The target is the AP complex subunit sigma.

Target sequence: MMLFMLLFSRQGKLRLQKWYMAYPDKVKKKITRELVTTILARKPKMCSFLEWKDCKIVYKRYASLYFCCAIEQNDNELLTLEIIHRYVELLDKYFGSVCELDIIFNFEKAYFILDELLIGGEIQETSKKNVLKAIASQDLLQEQEEFFYSLQ

Starting minibinder sequence: GRIERLKMLVKRAFRKQFRAGHRIFRARRRALMESPGATPEKEDALLDEADVFMADLRAFYRRQIAALDEEERQ

The two are predicted to dock like this:
Amino acid sequence: MMLFMLLFSRQGKLRLQKWYMAYPDKVKKKITRELVTTILARKPKMCSFLEWKDCKIVYKRYASLYFCCAIEQNDNELLTLEIIHRYVELLDKYFGSVCELDIIFNFEKAYFILDELLIGGEIQETSKKNVLKAIASQDLLQEQEEFFYSLQ
Amino acid sequence: GRIERLKMLVKRAFRKQFRAGHRIFRARRRALMESPGATPEKEDALLDEADVFMADLRAFYRRQIAALDEEERQ
């Protein structure tokens, strides 16, 4: 089971957080601070996997962004790395050569794309065409809704 | 009603501003990364500027909606 996913910059700024476990807000902030600090301190040659507390951490740097997932000890690290790769592919197809600015300006879209890929930490949709179709439908609905309010 | 229509117009206007800001900052980033003087520090400075732009735009939008909410109560 995936416990959470974090996206953060090389400066340590949190860009996205998705929690599949119920944690108090203070615990989420502590986890985020500790993981960001630990991962950013690692040398570039170190592997994408580490043991952290009672879970496994899978992370990958893509341009100026770090994608970080926490999984249970009995979960598959290589499959988790594939989920990160798939999420980056979806972002890249939607935005065209995705960069950190795309996430900054389109925070809610980044969450929507992730939610089309994963529900409750489990992979739900593997077809990139179907995810992009759902995104296009959501974009039409957003013209009439206050989607920007949820960024607050 | 009238206030609901005005809120819709404000939302659409700010959505256009978000899209325009995205295009402008993306173009500025592309120009930076293609320049011979590109550095991670310059890219980070541009990203910081984008963060400020977004925070300011969201704060202004919130004030516009709050003003319409106040008008509706009167």

Every structure and effect described here is computed, and none has been confirmed by experiment.

The first round makes the mutation R15Q in binder helix 1, where the arginine lies against target E143 and hydrogen-bonds to its backbone. Is predicted binding increased, decreased or unchanged?

Prediction: Unchanged. The glutamine only grazes target Q142 and E146, so the E143 contact seems dispensable. The starting sequence remains the working design.

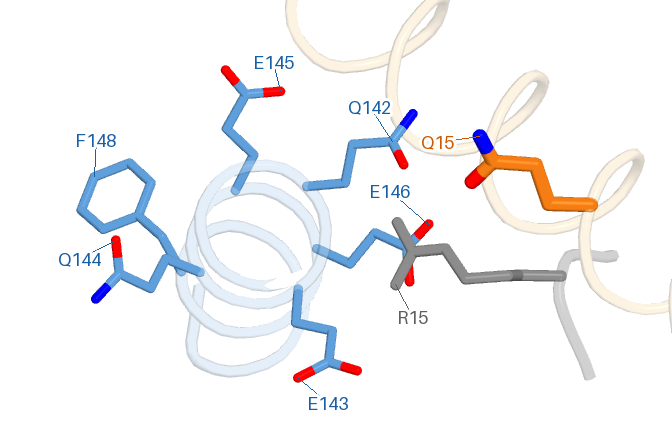
R15Q is shown near target Q142, E143 and E146, with the old side chain gray, the new one orange and target residues blue. Here and below, any dashes link polar atoms that lie close in one sampled model; the discussion ignores those that don't recur across predictions.

Binder G21, also in helix 1, scarcely reaches target F105. With G21I, would the modelled complex be more or less stable?

Prediction: About equally stable. The isoleucine rests on F105 and binder M8 meets target E145, but binder F53 loses its contact with F105. These shifts may cancel, and glycine stays.

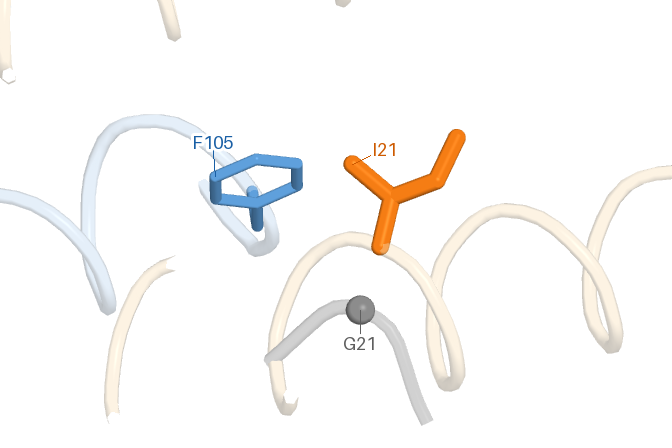
G21I is shown beside target F105.

In helix 2, binder M54 also sits against target F105. Is predicted binding gained or reduced with M54D?

Prediction: Neither; it's unchanged. The aspartate contacts target I104, while binder R58 forms a salt bridge with target E108, perhaps making up for the methionine's packing. M54 stays.

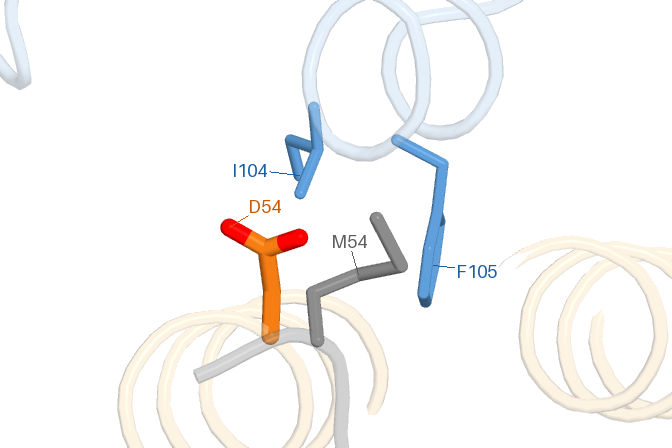
M54D is shown with target I104 and F105.

Binder F25, in helix 1, nestles against target L101 and F105. What would you expect F25V to do to binding strength, if anything?

Prediction: Probably weaken it greatly. The variant cannot be placed reliably on the target. Valine is likely too short to cover these two hydrophobic residues as the ring does, and F25 is retained.

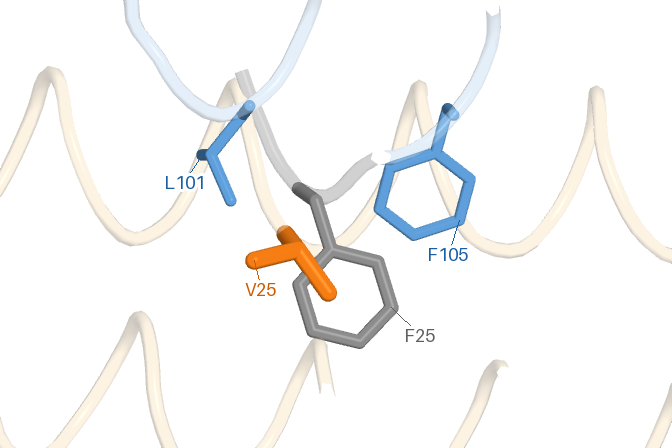
F25V is shown with target L101 and F105.

Another helix 1 phenylalanine, binder F18, only brushes target F105. Is F18Q expected to harm binding?

Prediction: No, it is likely beneficial. The glutamine hydrogen-bonds to the F105 backbone, and binder A50 gains contact with target I104. An amide that can pair with exposed backbone apparently suits this spot better than an underused ring. F18Q enters the working design.

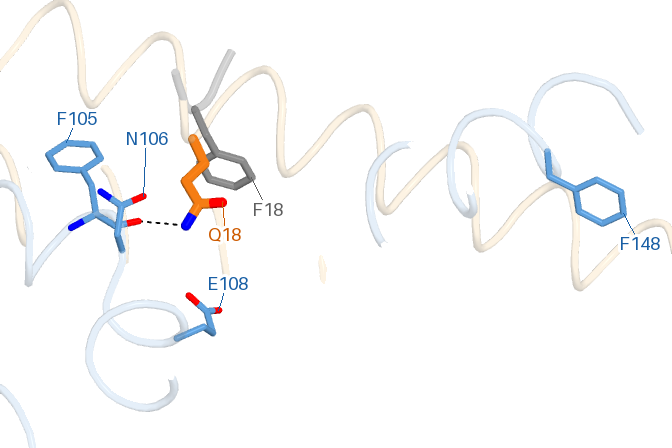
F18Q is shown with target F105, N106, E108 and F148.

Early in helix 1, binder R5 leans on target Q152 and hydrogen-bonds to its backbone. Would R5L be predicted to mature affinity?

Prediction: No, affinity stays flat. The leucine settles against target Y149 instead, plausibly an even trade of polar for hydrophobic contact. R5 stays.

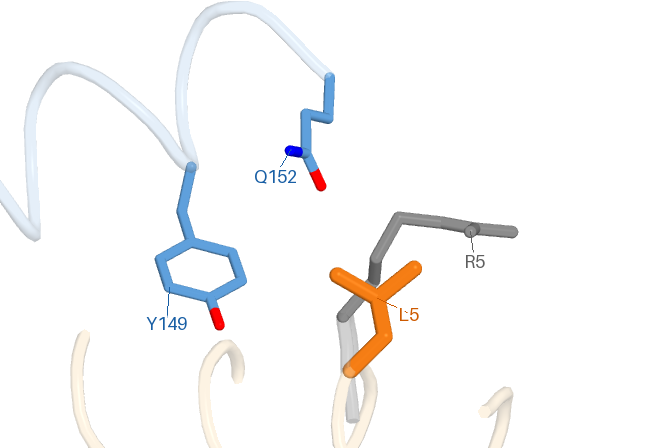
R5L is shown with target Y149 and Q152.

Farther along helix 1, binder R26 forms a salt bridge with target D102 and hydrogen-bonds to the backbone of G96 and S97, while binder R29 lies across target C99 and L101. How would you classify the predicted effect of R26T/R29L on binding?

Prediction: Sharply decreased. T26 hardly reaches target L101, L29 keeps L101 but not C99, and the backbone of binder P40 loses its hydrogen bond to target R10. Losing R26's polar network is a likely cause, though the paired mutations cannot be judged separately. Both arginines stay.

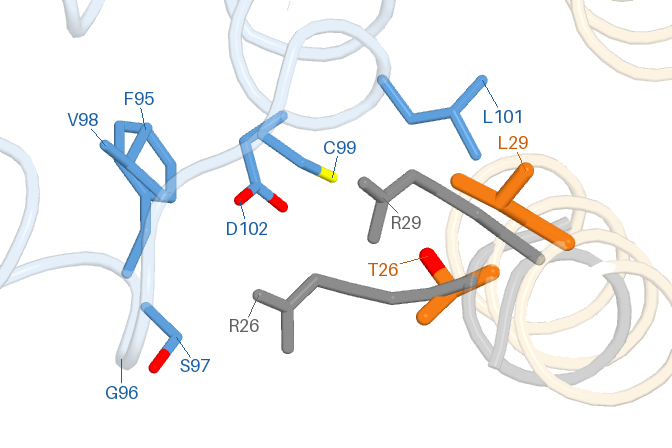
R26T/R29L is shown with target G96, S97, C99, L101 and D102.

Binder A50, in helix 2, tucks against target I104 and F105. If A50E went in, would the modelled complex be more or less stable?

Prediction: Far less stable. No dependable bound arrangement emerges. This snug hydrophobic site probably has neither room for glutamate nor a partner for its charge, and alanine is kept.

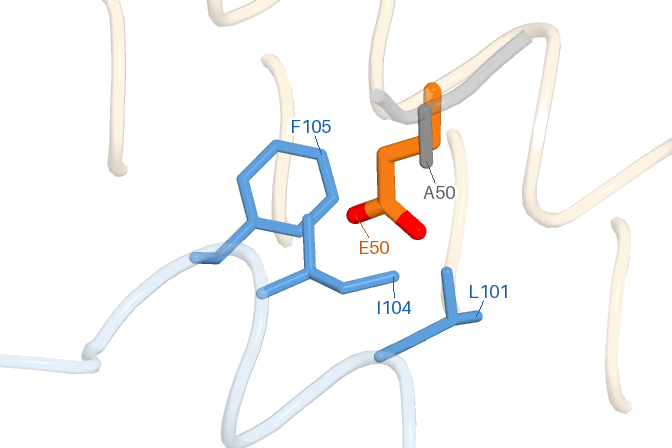
A50E is shown laid onto the earlier design's pose, with target L101, I104 and F105.

Return to binder R5 and its hold on target Q152. Is predicted binding gained or reduced with R5A?

Prediction: Neither. Alanine makes only glancing contact with target Y149 and Q152, which suggests that the arginine's hydrogen bond contributes little. The working design is unchanged.

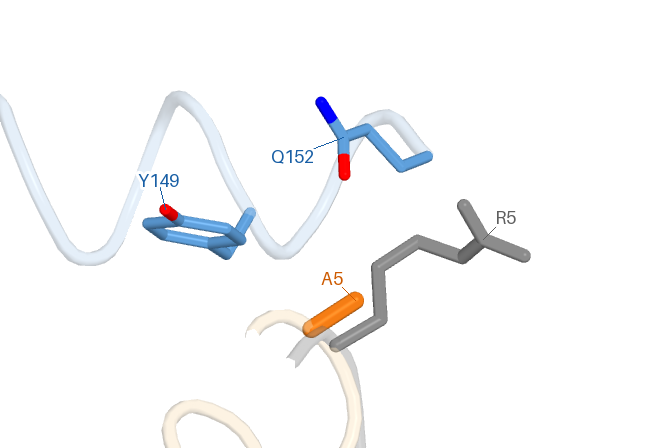
R5A is shown with target Y149 and Q152.

R5N puts a short amide in place of the same binder arginine beside target Q152. What would you expect it to do to binding strength?

Prediction: Probably nothing. Asparagine merely skims target Y149 and Q152, and this site seems not to need a close fit. The mutation is set aside.

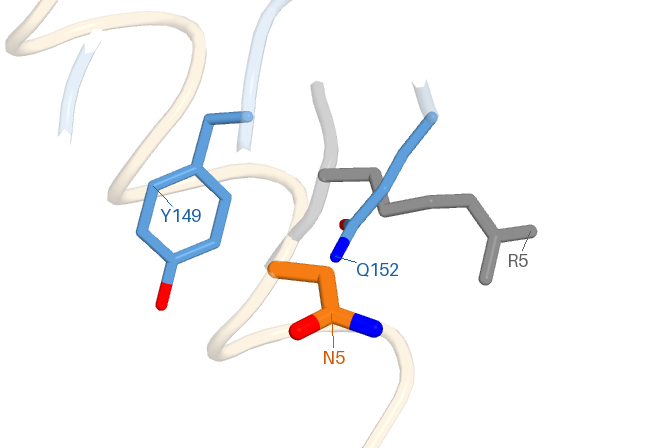
R5N is shown with target Y149 and Q152.

In helix 2, binder E43 and D44 both form salt bridges with target R10, and D44 also contacts target Q11. Is E43Y/D44K expected to harm binding?

Prediction: Yes, it is likely harmful. Y43 only grazes target S64, and K44 target Q11. Binder R26, P40 and D48 also lose their bonds to target S97, R10 and K13, respectively. Removing two acids and adding a lysine probably mismatches this basic patch, although neither mutation is tested alone. Both acids stay.

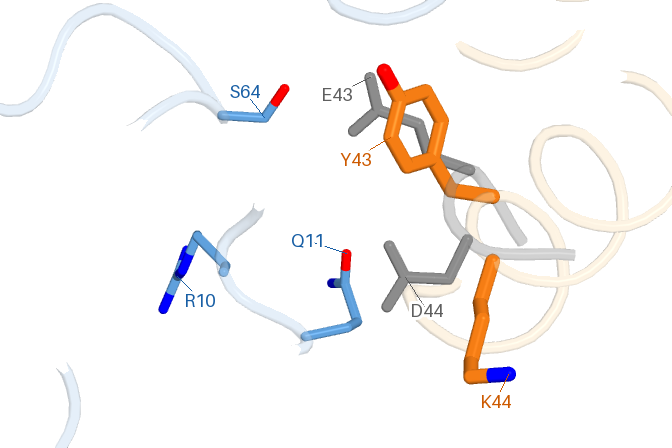
E43Y/D44K is shown with target R10, Q11 and S64.

R5Q places a longer amide where binder R5 meets target Q152. Would this count as affinity maturation in the model?

Prediction: No, affinity stays flat. Glutamine, like asparagine, scarcely meets target Y149 and Q152, so its extra reach appears to add nothing. R5 remains.

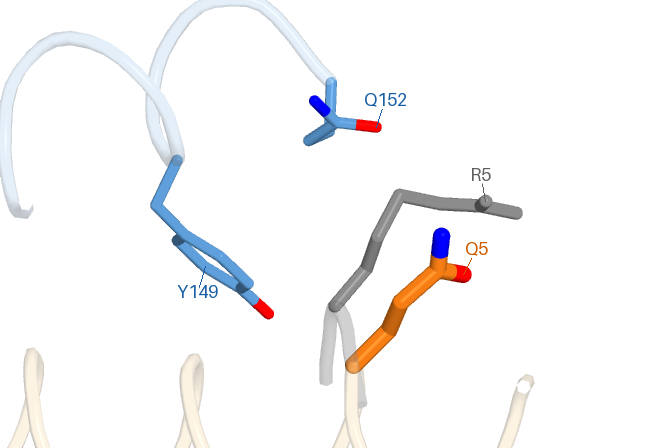
R5Q is shown with target Y149 and Q152.

Binder D51, in helix 2, forms salt bridges with the target's K13 and R15. Does D51I leave predicted binding increased, decreased or unchanged?

Prediction: Decreased. Isoleucine contacts target I104, but the salt bridges vanish, binder P40 loses its bond to target R10, and binder A50 loses contact with I104. The new packing seems a poor substitute for charge pairing, and D51 is kept.

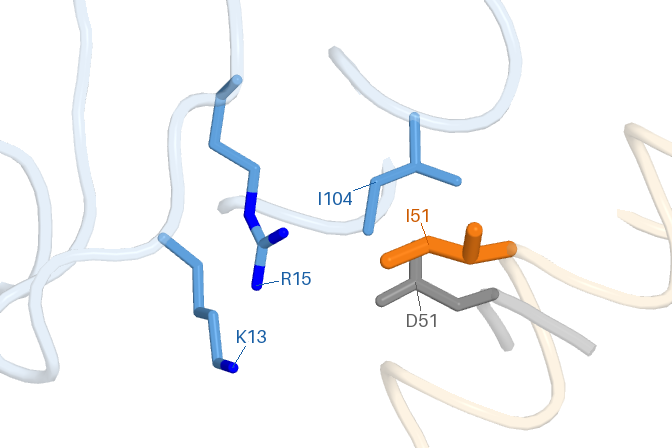
D51I is shown with target K13, R15 and I104.

R5Y swaps the binder arginine bonded to target Q152 for an aromatic residue. Would the modelled complex be more or less stable?

Prediction: About equally stable. Tyrosine rests on Q152 without the hydrogen bond, again suggesting a tolerant position. The working design keeps R5.

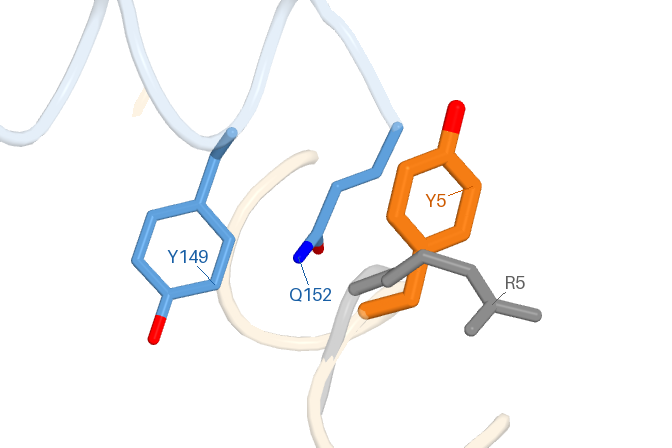
R5Y is shown with target Y149 and Q152.

Binder R12, in helix 1, touches and hydrogen-bonds to target S150. Is predicted binding gained or reduced with R12I?

Prediction: Gained. Isoleucine fits against target E146 and Y149, while binder R5 adds a hydrogen bond to target Q152 and binder Q18 closes onto target F105. A compact hydrophobic side chain may seat the binder better along this target helix. R12I joins F18Q in the working design.

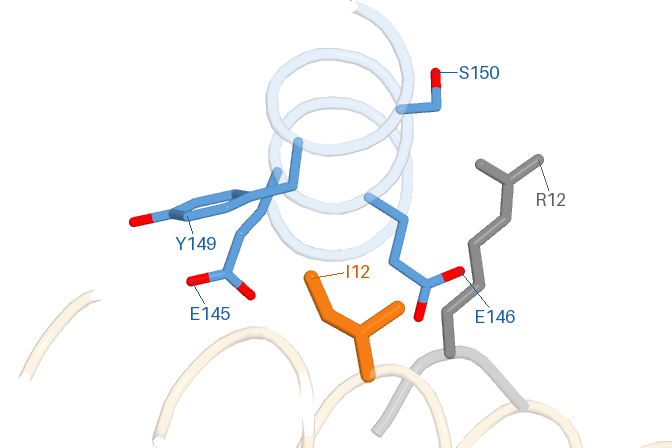
R12I is shown with target E145, E146, Y149 and S150.

Binder L47, in helix 2, lies against target E100 and L101. What would you expect L47N to do to binding strength?

Prediction: Probably strengthen it. Asparagine hydrogen-bonds to E100 and contacts both it and target I104. Giving that acid a polar partner may outweigh two apparent costs: binder D44 now sits near the like-charged E100, and binder R58 loses a hydrogen bond to the I104 backbone. L47N is carried forward.

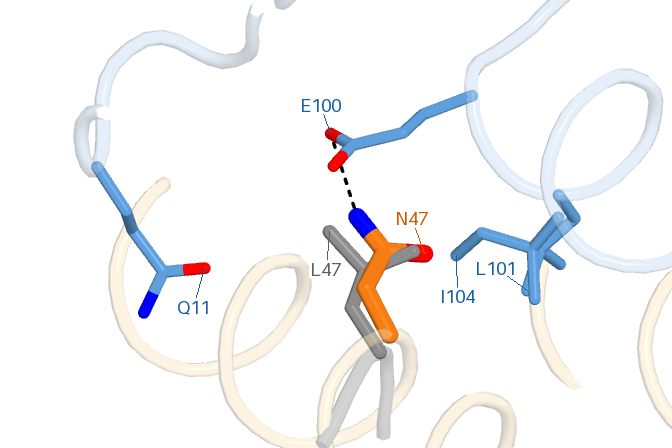
L47N is shown with target Q11, E100, L101 and I104.

Binder N47 now engages target E100 and I104, while binder F60, farther along helix 2, has no consistent target contact. Is N47Y/F60E expected to harm binding?

Prediction: No, it is likely beneficial. Y47 gives up the hydrogen bond but spans target E100, L101 and I104. E60 still makes no lasting contact, and binder H22 loses touch with target F95. The ring's broader coverage could explain the gain, but an indirect effect of F60E cannot be excluded. Both mutations are kept.

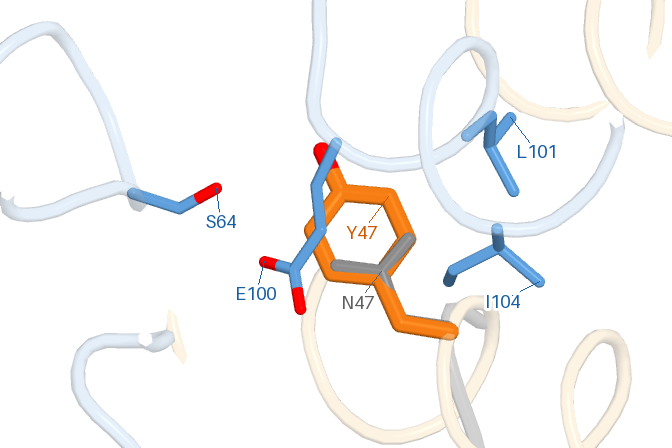
N47Y is shown with target S64, E100, L101 and I104.

The best design overall carries R12I/F18Q/L47Y/F60E. It ranks far above the start, and its interface is predicted with confidence.

Final sequence: GRIERLKMLVKIAFRKQQRAGHRIFRARRRALMESPGATPEKEDALYDEADVFMADLRAEYRRQIAALDEEERQ

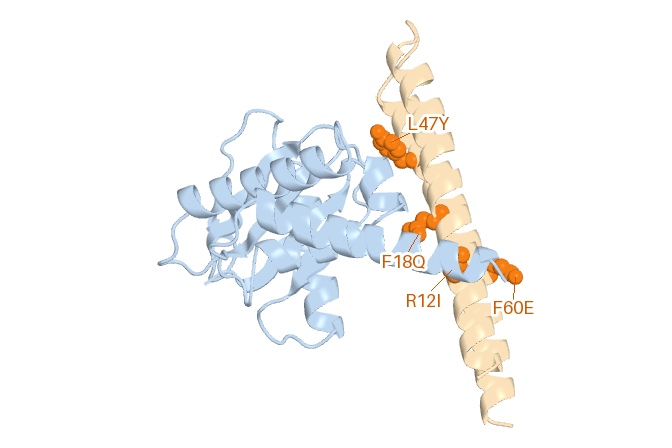
The final complex is shown with the target pale blue, the binder pale orange and the side chains that differ from the start as orange spheres.

What, then, does this target want from a binder? The predictions favor close hydrophobic packing over target L101, I104 and F105, with a large ring at binder position 25 and a small side chain at 50. Around that patch, they favor glutamine at binder position 18 for backbone hydrogen bonding, and the arginine pair at 26 and 29 facing the target stretch from G96 to D102. At binder position 47, asparagine beats leucine, and tyrosine does better still when accompanied by F60E.

They also favor acids at binder positions 43, 44 and 51, opposite target R10, K13 and R15, and isoleucine at 12, against target E146 and Y149. Binder positions 5, 15, 21 and 54 tolerate the replacements tried. The changes to avoid, by these predictions, are shrinking binder F25, putting a larger, charged residue at 50, removing the arginine pair, and stripping the acids that face the target's basic patch.